The target was alpha-N-arabinofuranosidase 2 from Enterobacteriaceae, represented by a sequence that may cover only one domain: MQTWPNPFIEQRADPYILHHEGQYYFIASVPEYDRLEIRRADSLEGLRSADEVVVWRKPDTGPMSQLIWAPELHWIDGKWYIYFAATHTQALDKLGMFQHRMFALECSDSDPLTGTWVEKGQIQTRSIPLRWMRPPLFTRENAGICGRKKPRISPVTRTCTCAKWKTRGR

The starting binder was a 113-residue nanobody: EVQLVESGGGVVQPGGSLRLSCVASRITSSLEAVAWYRQTPGNQRDWLATILYLGSTSYADSVKGRFTVSRDNAKNTVYLQMNSLRPEDTALYYCRDLIRDYWGQGTLVTVSS

Co-folded model of the target and the binder:
Amino acid sequence: MQTWPNPFIEQRADPYILHHEGQYYFIASVPEYDRLEIRRADSLEGLRSADEVVVWRKPDTGPMSQLIWAPELHWIDGKWYIYFAATHTQALDKLGMFQHRMFALECSDSDPLTGTWVEKGQIQTRSIPLRWMRPPLFTRENAGICGRKKPRISPVTRTCTCAKWKTRGR
Amino acid sequence: EVQLVESGGGVVQPGGSLRLSCVASRITSSLEAVAWYRQTPGNQRDWLATILYLGSTSYADSVKGRFTVSRDNAKNTVYLQMNSLRPEDTALYYCRDLIRDYWGQGTLVTVSS
């Protein structure tokens, strides 16, 4: 068994992998919690050595200014989306919890690594398409609904996601 | 499924100390943002302390100055050092991965004379 000499891609807490049109895309929280990065490769093995590309950085202030984590990358209706958790403050609420909310970025360009990402604001339950409220399943199985076993977002927002990553040739 | 495992609980006299540990139950990705909670019977879990991956910490007022959260990223372990323990610190103590929302089963701390 080969092991990696440093805690690179396999040691991220919340990896998300999308297989799309022959490419594997990887996104996860970064330790600084201050930006979003994407990796792309022709294979899952290649993701380990792929360069990270910064596609968005948090602003200094505002609702998306703190603790950027739990990102997901999606291709929906001809556009790229990143959903992620962020908060305006590291201060805790009266229940001792971080104050995270869900936000979205949109990229209308074909290449999400070099395209322009536009902030779409906070995701509201009433405005979210049902397919985004049920976490995507990225496994080898045929399209089925993967029930959330572990939430990907802070305890303030309890969503159902499948946090596993799988190998799939497509 | 990955679960967190707390250890280091036990019985201690008032004024004593204990160090709790939090690890993942299987070799997986790094623990990143981790928090400690405690629970007494009939009550909700109370937040105590949080540590982020690069070492930034925060504490509830009730434990500030007595409890210290720390981490050893090479061992993928988070610690809670509890000093000057009081009978009201008697509780079941949990760690929680704040990004993936994993909890442990808890470790019991009893402070009694």

Residues were numbered sequentially along each chain, not by an antibody scheme. Every structure and binding effect described here was predicted by computation rather than measured.

The site lay in the target's loops. The nanobody's first complementarity-determining region, CDR1, met target Gln11, Ala13, Tyr33 and Trp69, while CDR2 covered target Pro31 to Tyr33, Leu67 and Phe98. CDR3 reached from target Ala13 and Asp14 to Met97 and Phe98, and binder Trp47, in the framework, rested against target Leu92 and Gly96.

Trial 1 put valine in place of Tyr53 and glutamate in place of Leu54 in CDR2. Both original residues touched target Pro31, and the leucine also met target Glu32. The variant ranked worse than the start, which was retained. No reliable binding arrangement emerged. The new glutamate may have repelled target Glu32, or valine may have covered the proline less well than a ring.

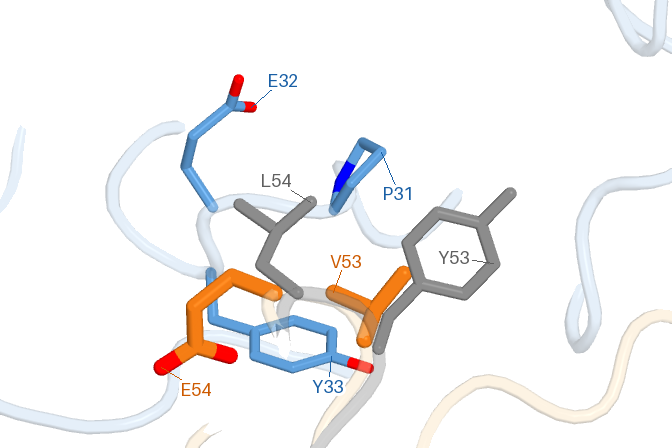
Valine in place of Tyr53 and glutamate in place of Leu54, overlaid on the earlier pose near target Pro31, Glu32 and Tyr33, with old side chains gray, new ones orange and target residues blue. Throughout, dashed lines are the polar contacts of just the one model drawn; the text counts only contacts that most of the models share.

Trial 2 tested aspartate in place of Glu32, a CDR1 residue that hydrogen-bonded to target Tyr33 and the backbone of target Ala13. It far outperformed the start in silico and became the best design so far. The aspartate lay against target Tyr33, keeping that bond but not the one to Ala13. As the binder shifted, its Tyr53 gained a backbone hydrogen bond to target Tyr33, while its Ile99 lost contact with that residue. Shortening the side chain by one methylene probably let the loops settle more comfortably.

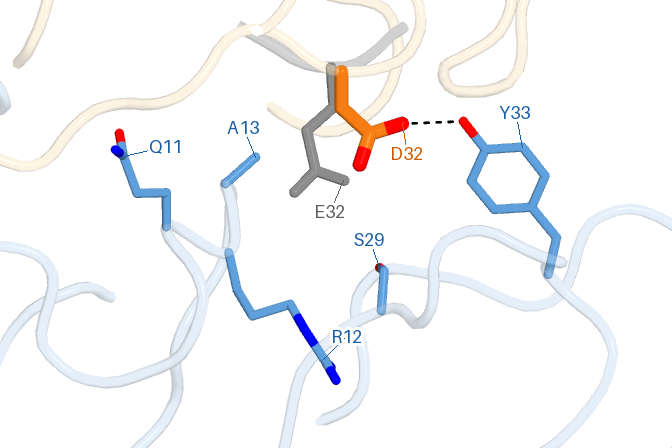
Aspartate in place of Glu32, with target Gln11, Arg12, Ala13, Ser29 and Tyr33.

Trial 3 combined asparagine in place of Ser30 with glutamine in place of Arg96. The CDR1 serine touched target Gln11 and Ala13, hydrogen-bonding to the former's backbone, and the CDR3 arginine lay against target Met97. The pair was predicted to be severely damaging and was dropped. The binder could not be placed with confidence, so no contacts explained the loss.

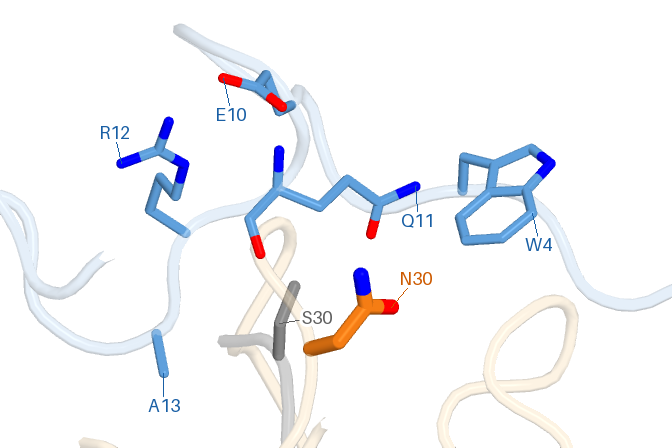
Asparagine in place of Ser30, overlaid on the earlier pose near target Gln11, Arg12 and Ala13.

Trial 4 placed lysine in place of Arg96, beside target Met97, and glutamate in place of Tyr102, a CDR3 residue without lasting target contact. This variant ranked better, and both replacements were carried forward. The lysine only grazed Met97 and the glutamate found no steady partner, but a shift brought binder Tyr37 and Trp103 against that methionine. This added packing may have supplied the gain, though neither replacement could be credited alone.

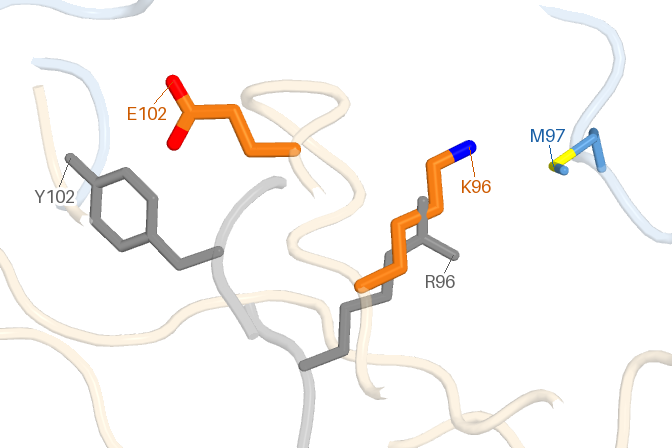
Lysine in place of Arg96 and glutamate in place of Tyr102, with target Met97.

Trial 5 introduced glycine in place of Tyr53, which engaged target Pro31 and Tyr33, and leucine in place of Lys96, which grazed target Met97. The result ranked far worse than the best design so far. The binder adopted a different pose, with the glycine making no lasting contact and the leucine just reaching target Gly96. Losing the ring and loosening the backbone may have unseated CDR2, although the leucine could also have contributed.

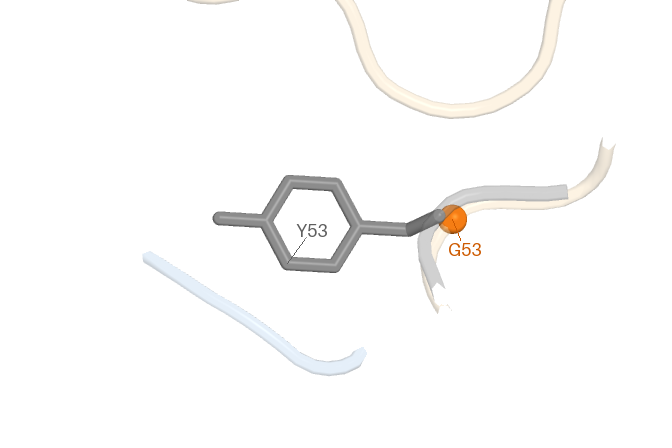
Glycine in place of Tyr53, with the old binder overlaid on the new pose and no target residue near enough to draw.

Trial 6 used histidine in place of Tyr53 and valine in place of Leu54, where CDR2 covered target Pro31 to Tyr33. It underperformed heavily in silico and gave no dependable pose. A smaller, more polar ring and a shorter aliphatic neighbor plausibly covered the proline less well.

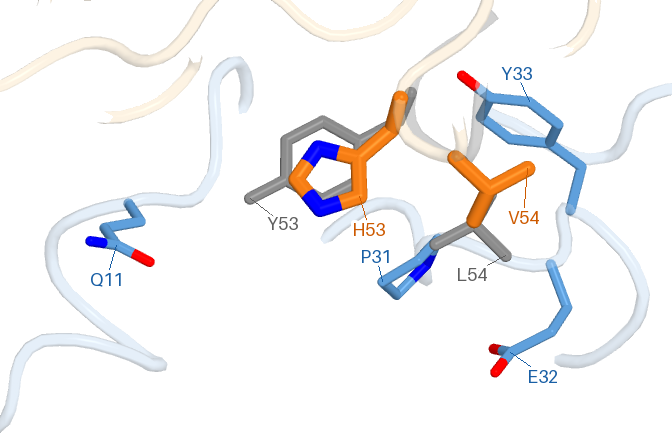
Histidine in place of Tyr53 and valine in place of Leu54, overlaid on the earlier pose near target Pro31, Glu32 and Tyr33.

Trial 7 made one replacement, leucine in place of Arg100, a CDR3 residue that touched target Ala13 and hydrogen-bonded to its backbone. The predicted damage was large. The binder sat differently, with the leucine against target Ile145. A leucine side chain cannot donate a hydrogen bond, so an anchor had probably been lost.

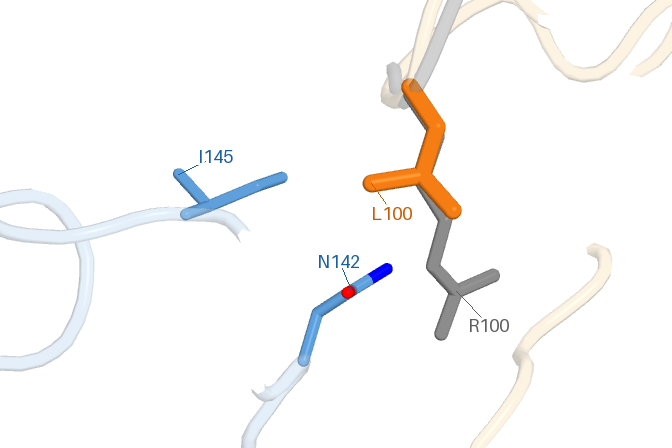
Leucine in place of Arg100, with the old binder overlaid on the new pose near target Asn142 and Ile145.

Trial 8 paired lysine in place of Asp32, which contacted target Ala13 and Tyr33, with isoleucine in place of Leu98, a CDR3 residue against target Trp69 and Phe98. The variant ranked far worse, and its placement was uncertain. The long, positive lysine may have crowded CDR1, or isoleucine's branch near the backbone may have fitted the aromatic patch poorly.

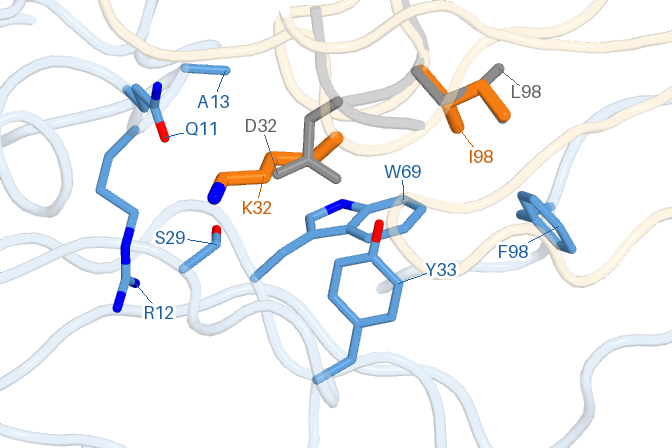
Lysine in place of Asp32 and isoleucine in place of Leu98, overlaid on the earlier pose near target Ala13, Tyr33, Trp69 and Phe98.

Trial 9 put proline in place of Ser30, which hydrogen-bonded to target Gln11, and aspartate in place of Tyr53, which covered target Pro31. Together they were predicted to be highly damaging, and no convincing complex formed. Proline could have distorted CDR1, while a small charged group was probably a poor substitute for the ring.

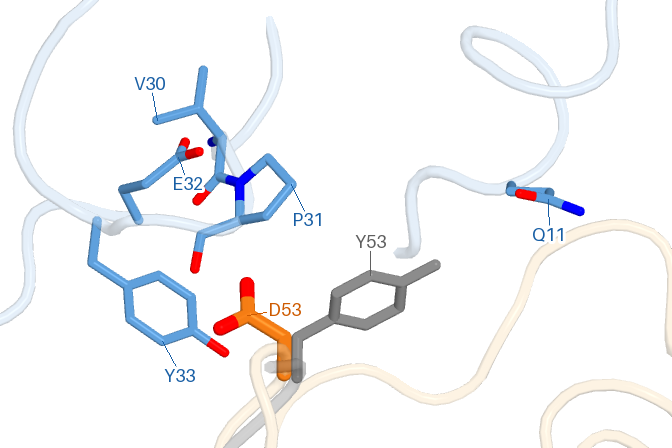
Aspartate in place of Tyr53, overlaid on the earlier pose near target Pro31, Glu32 and Tyr33.

Trial 10 tested tyrosine in place of Arg100, the binder's link to the backbone of target Ala13. It ranked far below the best design so far and lacked a trustworthy pose. Tyrosine can donate a hydrogen bond, so arginine's reach, flexibility or charge seemed to matter as well.

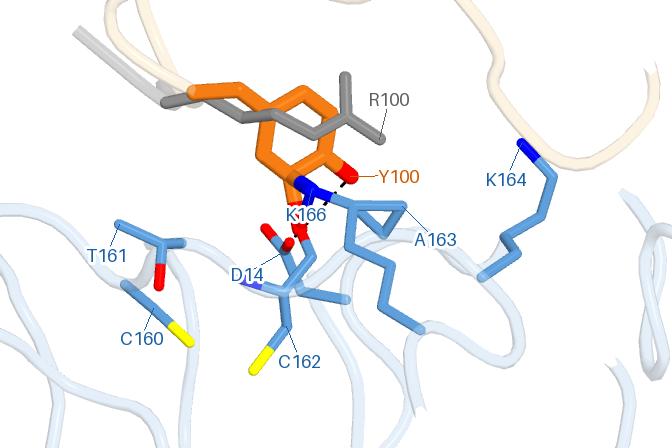
Tyrosine in place of Arg100, with target Asp14, Cys160 to Lys164, and Lys166.

Trial 11 introduced tryptophan in place of Ser30, beside target Gln11, and tryptophan in place of Leu52, a CDR2 residue against target Tyr33. In silico, the variant underperformed by a wide margin. Its position on the target was unresolved, perhaps because one or both rigid rings were too bulky.

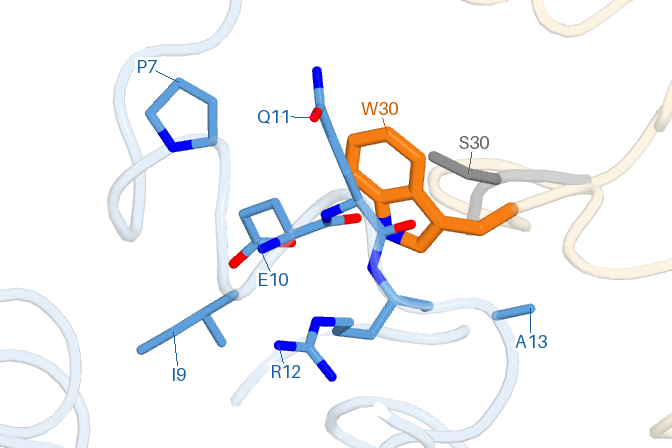
Tryptophan in place of Ser30, overlaid on the earlier pose near target Pro7 and Ile9 to Ala13.

Trial 12 used phenylalanine in place of Tyr53, which touched target Pro31 and bonded through its backbone to target Tyr33. The replacement was predicted to be tolerated, ranking about the same, and was not adopted. Both contacts survived a shift in pose, suggesting that the ring sufficed without its hydroxyl.

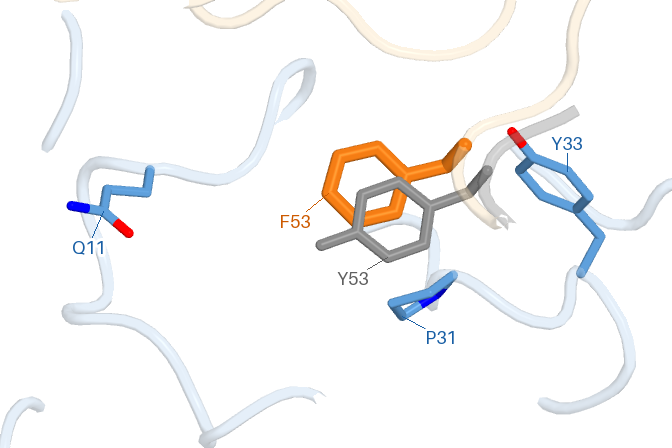
Phenylalanine in place of Tyr53, with target Gln11, Pro31 and Tyr33.

Trial 13 combined arginine in place of Ser30, which hydrogen-bonded to target Gln11, with tyrosine in place of Leu98, which touched target Trp69 and Phe98. The pair was predicted to be advantageous and joined the best design so far. The arginine gave up the serine's bond but stretched along target Gln11, Arg12 and Ala13. The tyrosine kept both aromatic contacts, added target Met97 and hydrogen-bonded to the backbone of target Gly96. In the shifted pose, binder Tyr37 and Trp103 left Met97, and Tyr37 bonded to the backbone of target Leu95. Broader coverage of these loops probably helped, though the two contributions were not separated.

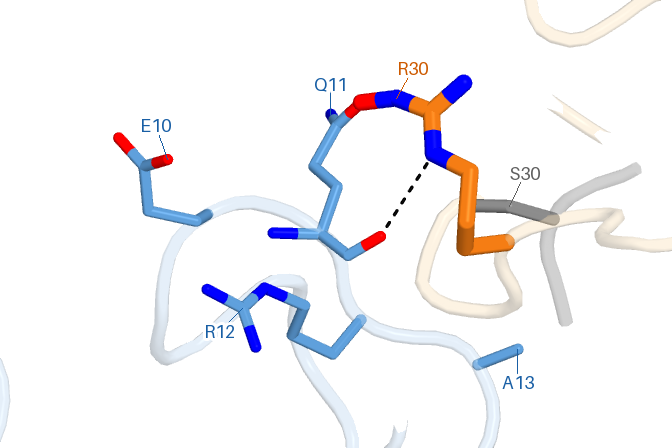
Arginine in place of Ser30, with target Glu10, Gln11, Arg12 and Ala13.

Trial 14 put isoleucine in place of Ala33, a CDR1 residue against target Trp69. It ranked far worse. The binder took a different pose, with the isoleucine on target Tyr33 instead. The original space apparently had room for little more than a methyl group.

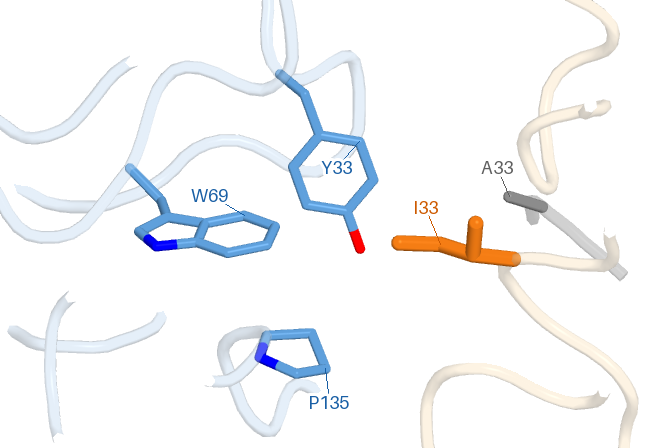
Isoleucine in place of Ala33, with target Tyr33, Trp69 and Pro135.

Trial 15 tested histidine in place of Ile27, a CDR1 residue that brushed target Pro7, and tyrosine in place of Leu52, which touched target Tyr33. The variant greatly underperformed in silico. The histidine had no stable contact, whereas the tyrosine met target Tyr33, Leu67 and Phe98 and hydrogen-bonded to target Gln90. The binder shifted, its Arg30 losing target Ala13 and its Trp47 losing target Gly96, while its Tyr37 traded the bond to target Leu95 for contact with Gly96. Local gains may thus have cost fit elsewhere.

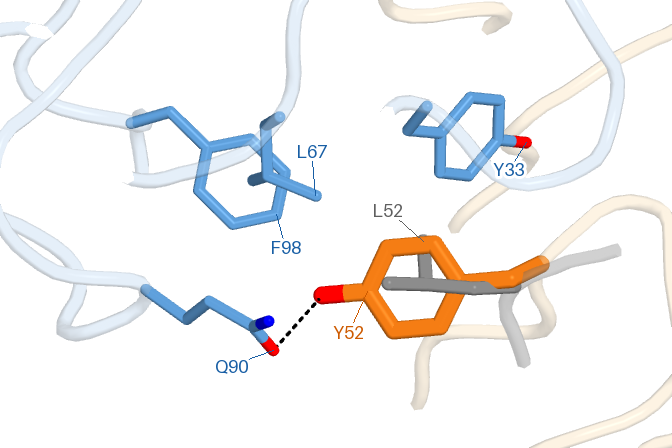
Tyrosine in place of Leu52, with target Tyr33, Leu67, Gln90 and Phe98.

Trial 16 paired lysine in place of Thr50, in CDR2 against target Phe98, with glutamate in place of Asp101, in CDR3 and just within reach of target Ile153 and Pro155. The predicted effect was strongly damaging, with no credible pose. A long charged side chain may have fitted badly against the phenylalanine, although the glutamate's part was unknown.

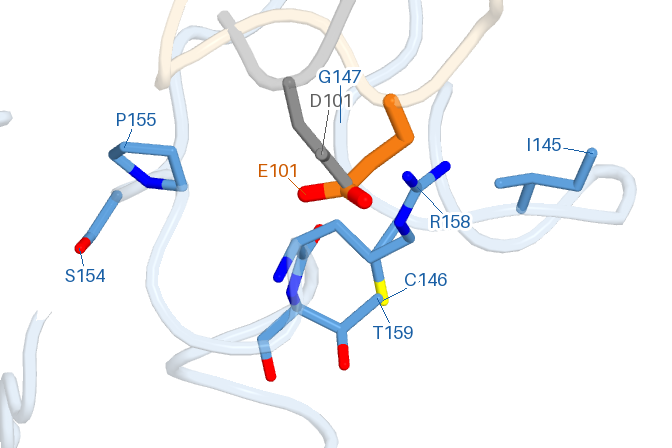
Glutamate in place of Asp101, overlaid on the earlier pose near target Ser154, Pro155 and Arg158.

Trial 17 introduced glycine in place of Asp32, which touched target Ala13 and hydrogen-bonded to target Tyr33, and arginine in place of Lys96, which lay against target Met97. The ranking was essentially unchanged, and neither was kept. Both new residues only skimmed those partners, while a shift returned binder Ile99 to target Tyr33. The aspartate's bond therefore seemed dispensable here, perhaps offset by that packing.

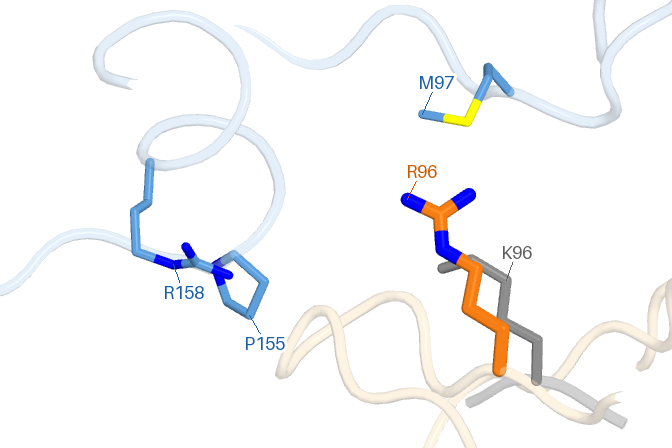
Arginine in place of Lys96, with target Met97, Pro155 and Arg158.

The best design overall came from trial 13. It carried Arg30, Asp32, Lys96, Tyr98 and Glu102, ranked far better than the start and had a confidently predicted interface. Its sequence was: EVQLVESGGGVVQPGGSLRLSCVASRITSRLDAVAWYRQTPGNQRDWLATILYLGSTSYADSVKGRFTVSRDNAKNTVYLQMNSLRPEDTALYYCKDYIRDEWGQGTLVTVSS

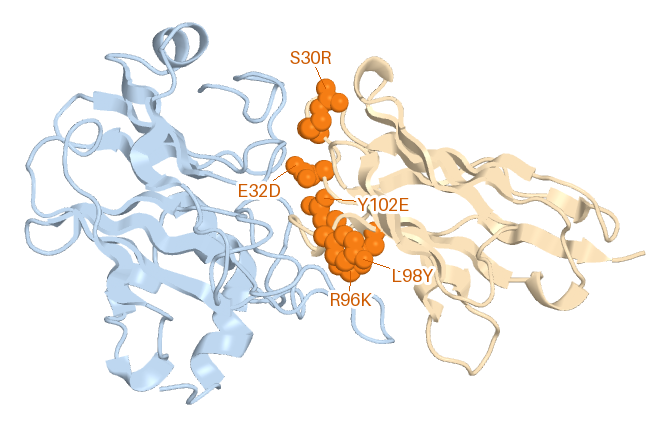
The whole final complex, with the target pale blue, the binder pale orange and side chains that differ from the start as orange spheres.

Overall, the predictions favored a binder that covered the target's aromatic residues and hydrogen-bonded to its loop backbones. Single replacements gave the clearest guidance: binder Arg100 for the backbone of target Ala13, a small residue at binder position 33 against target Trp69, and aspartate rather than the longer glutamate at binder position 32. Tyrosine or phenylalanine at binder position 53 suited target Pro31. Paired replacements less directly supported binder Arg30 along target Gln11 to Ala13, binder Tyr98 against target Trp69 and Gly96 to Phe98, and binder Lys96 with Glu102. They also favored keeping modest, uncharged side chains at binder positions 50, 52 and 54, while framework Tyr37 and Trp47, never varied, held the target loop around Leu95. The predictions argued against replacing binder Arg100 or enlarging binder Ala33 and, more tentatively, against bulky rings at binder position 52 or small or polar residues at 53.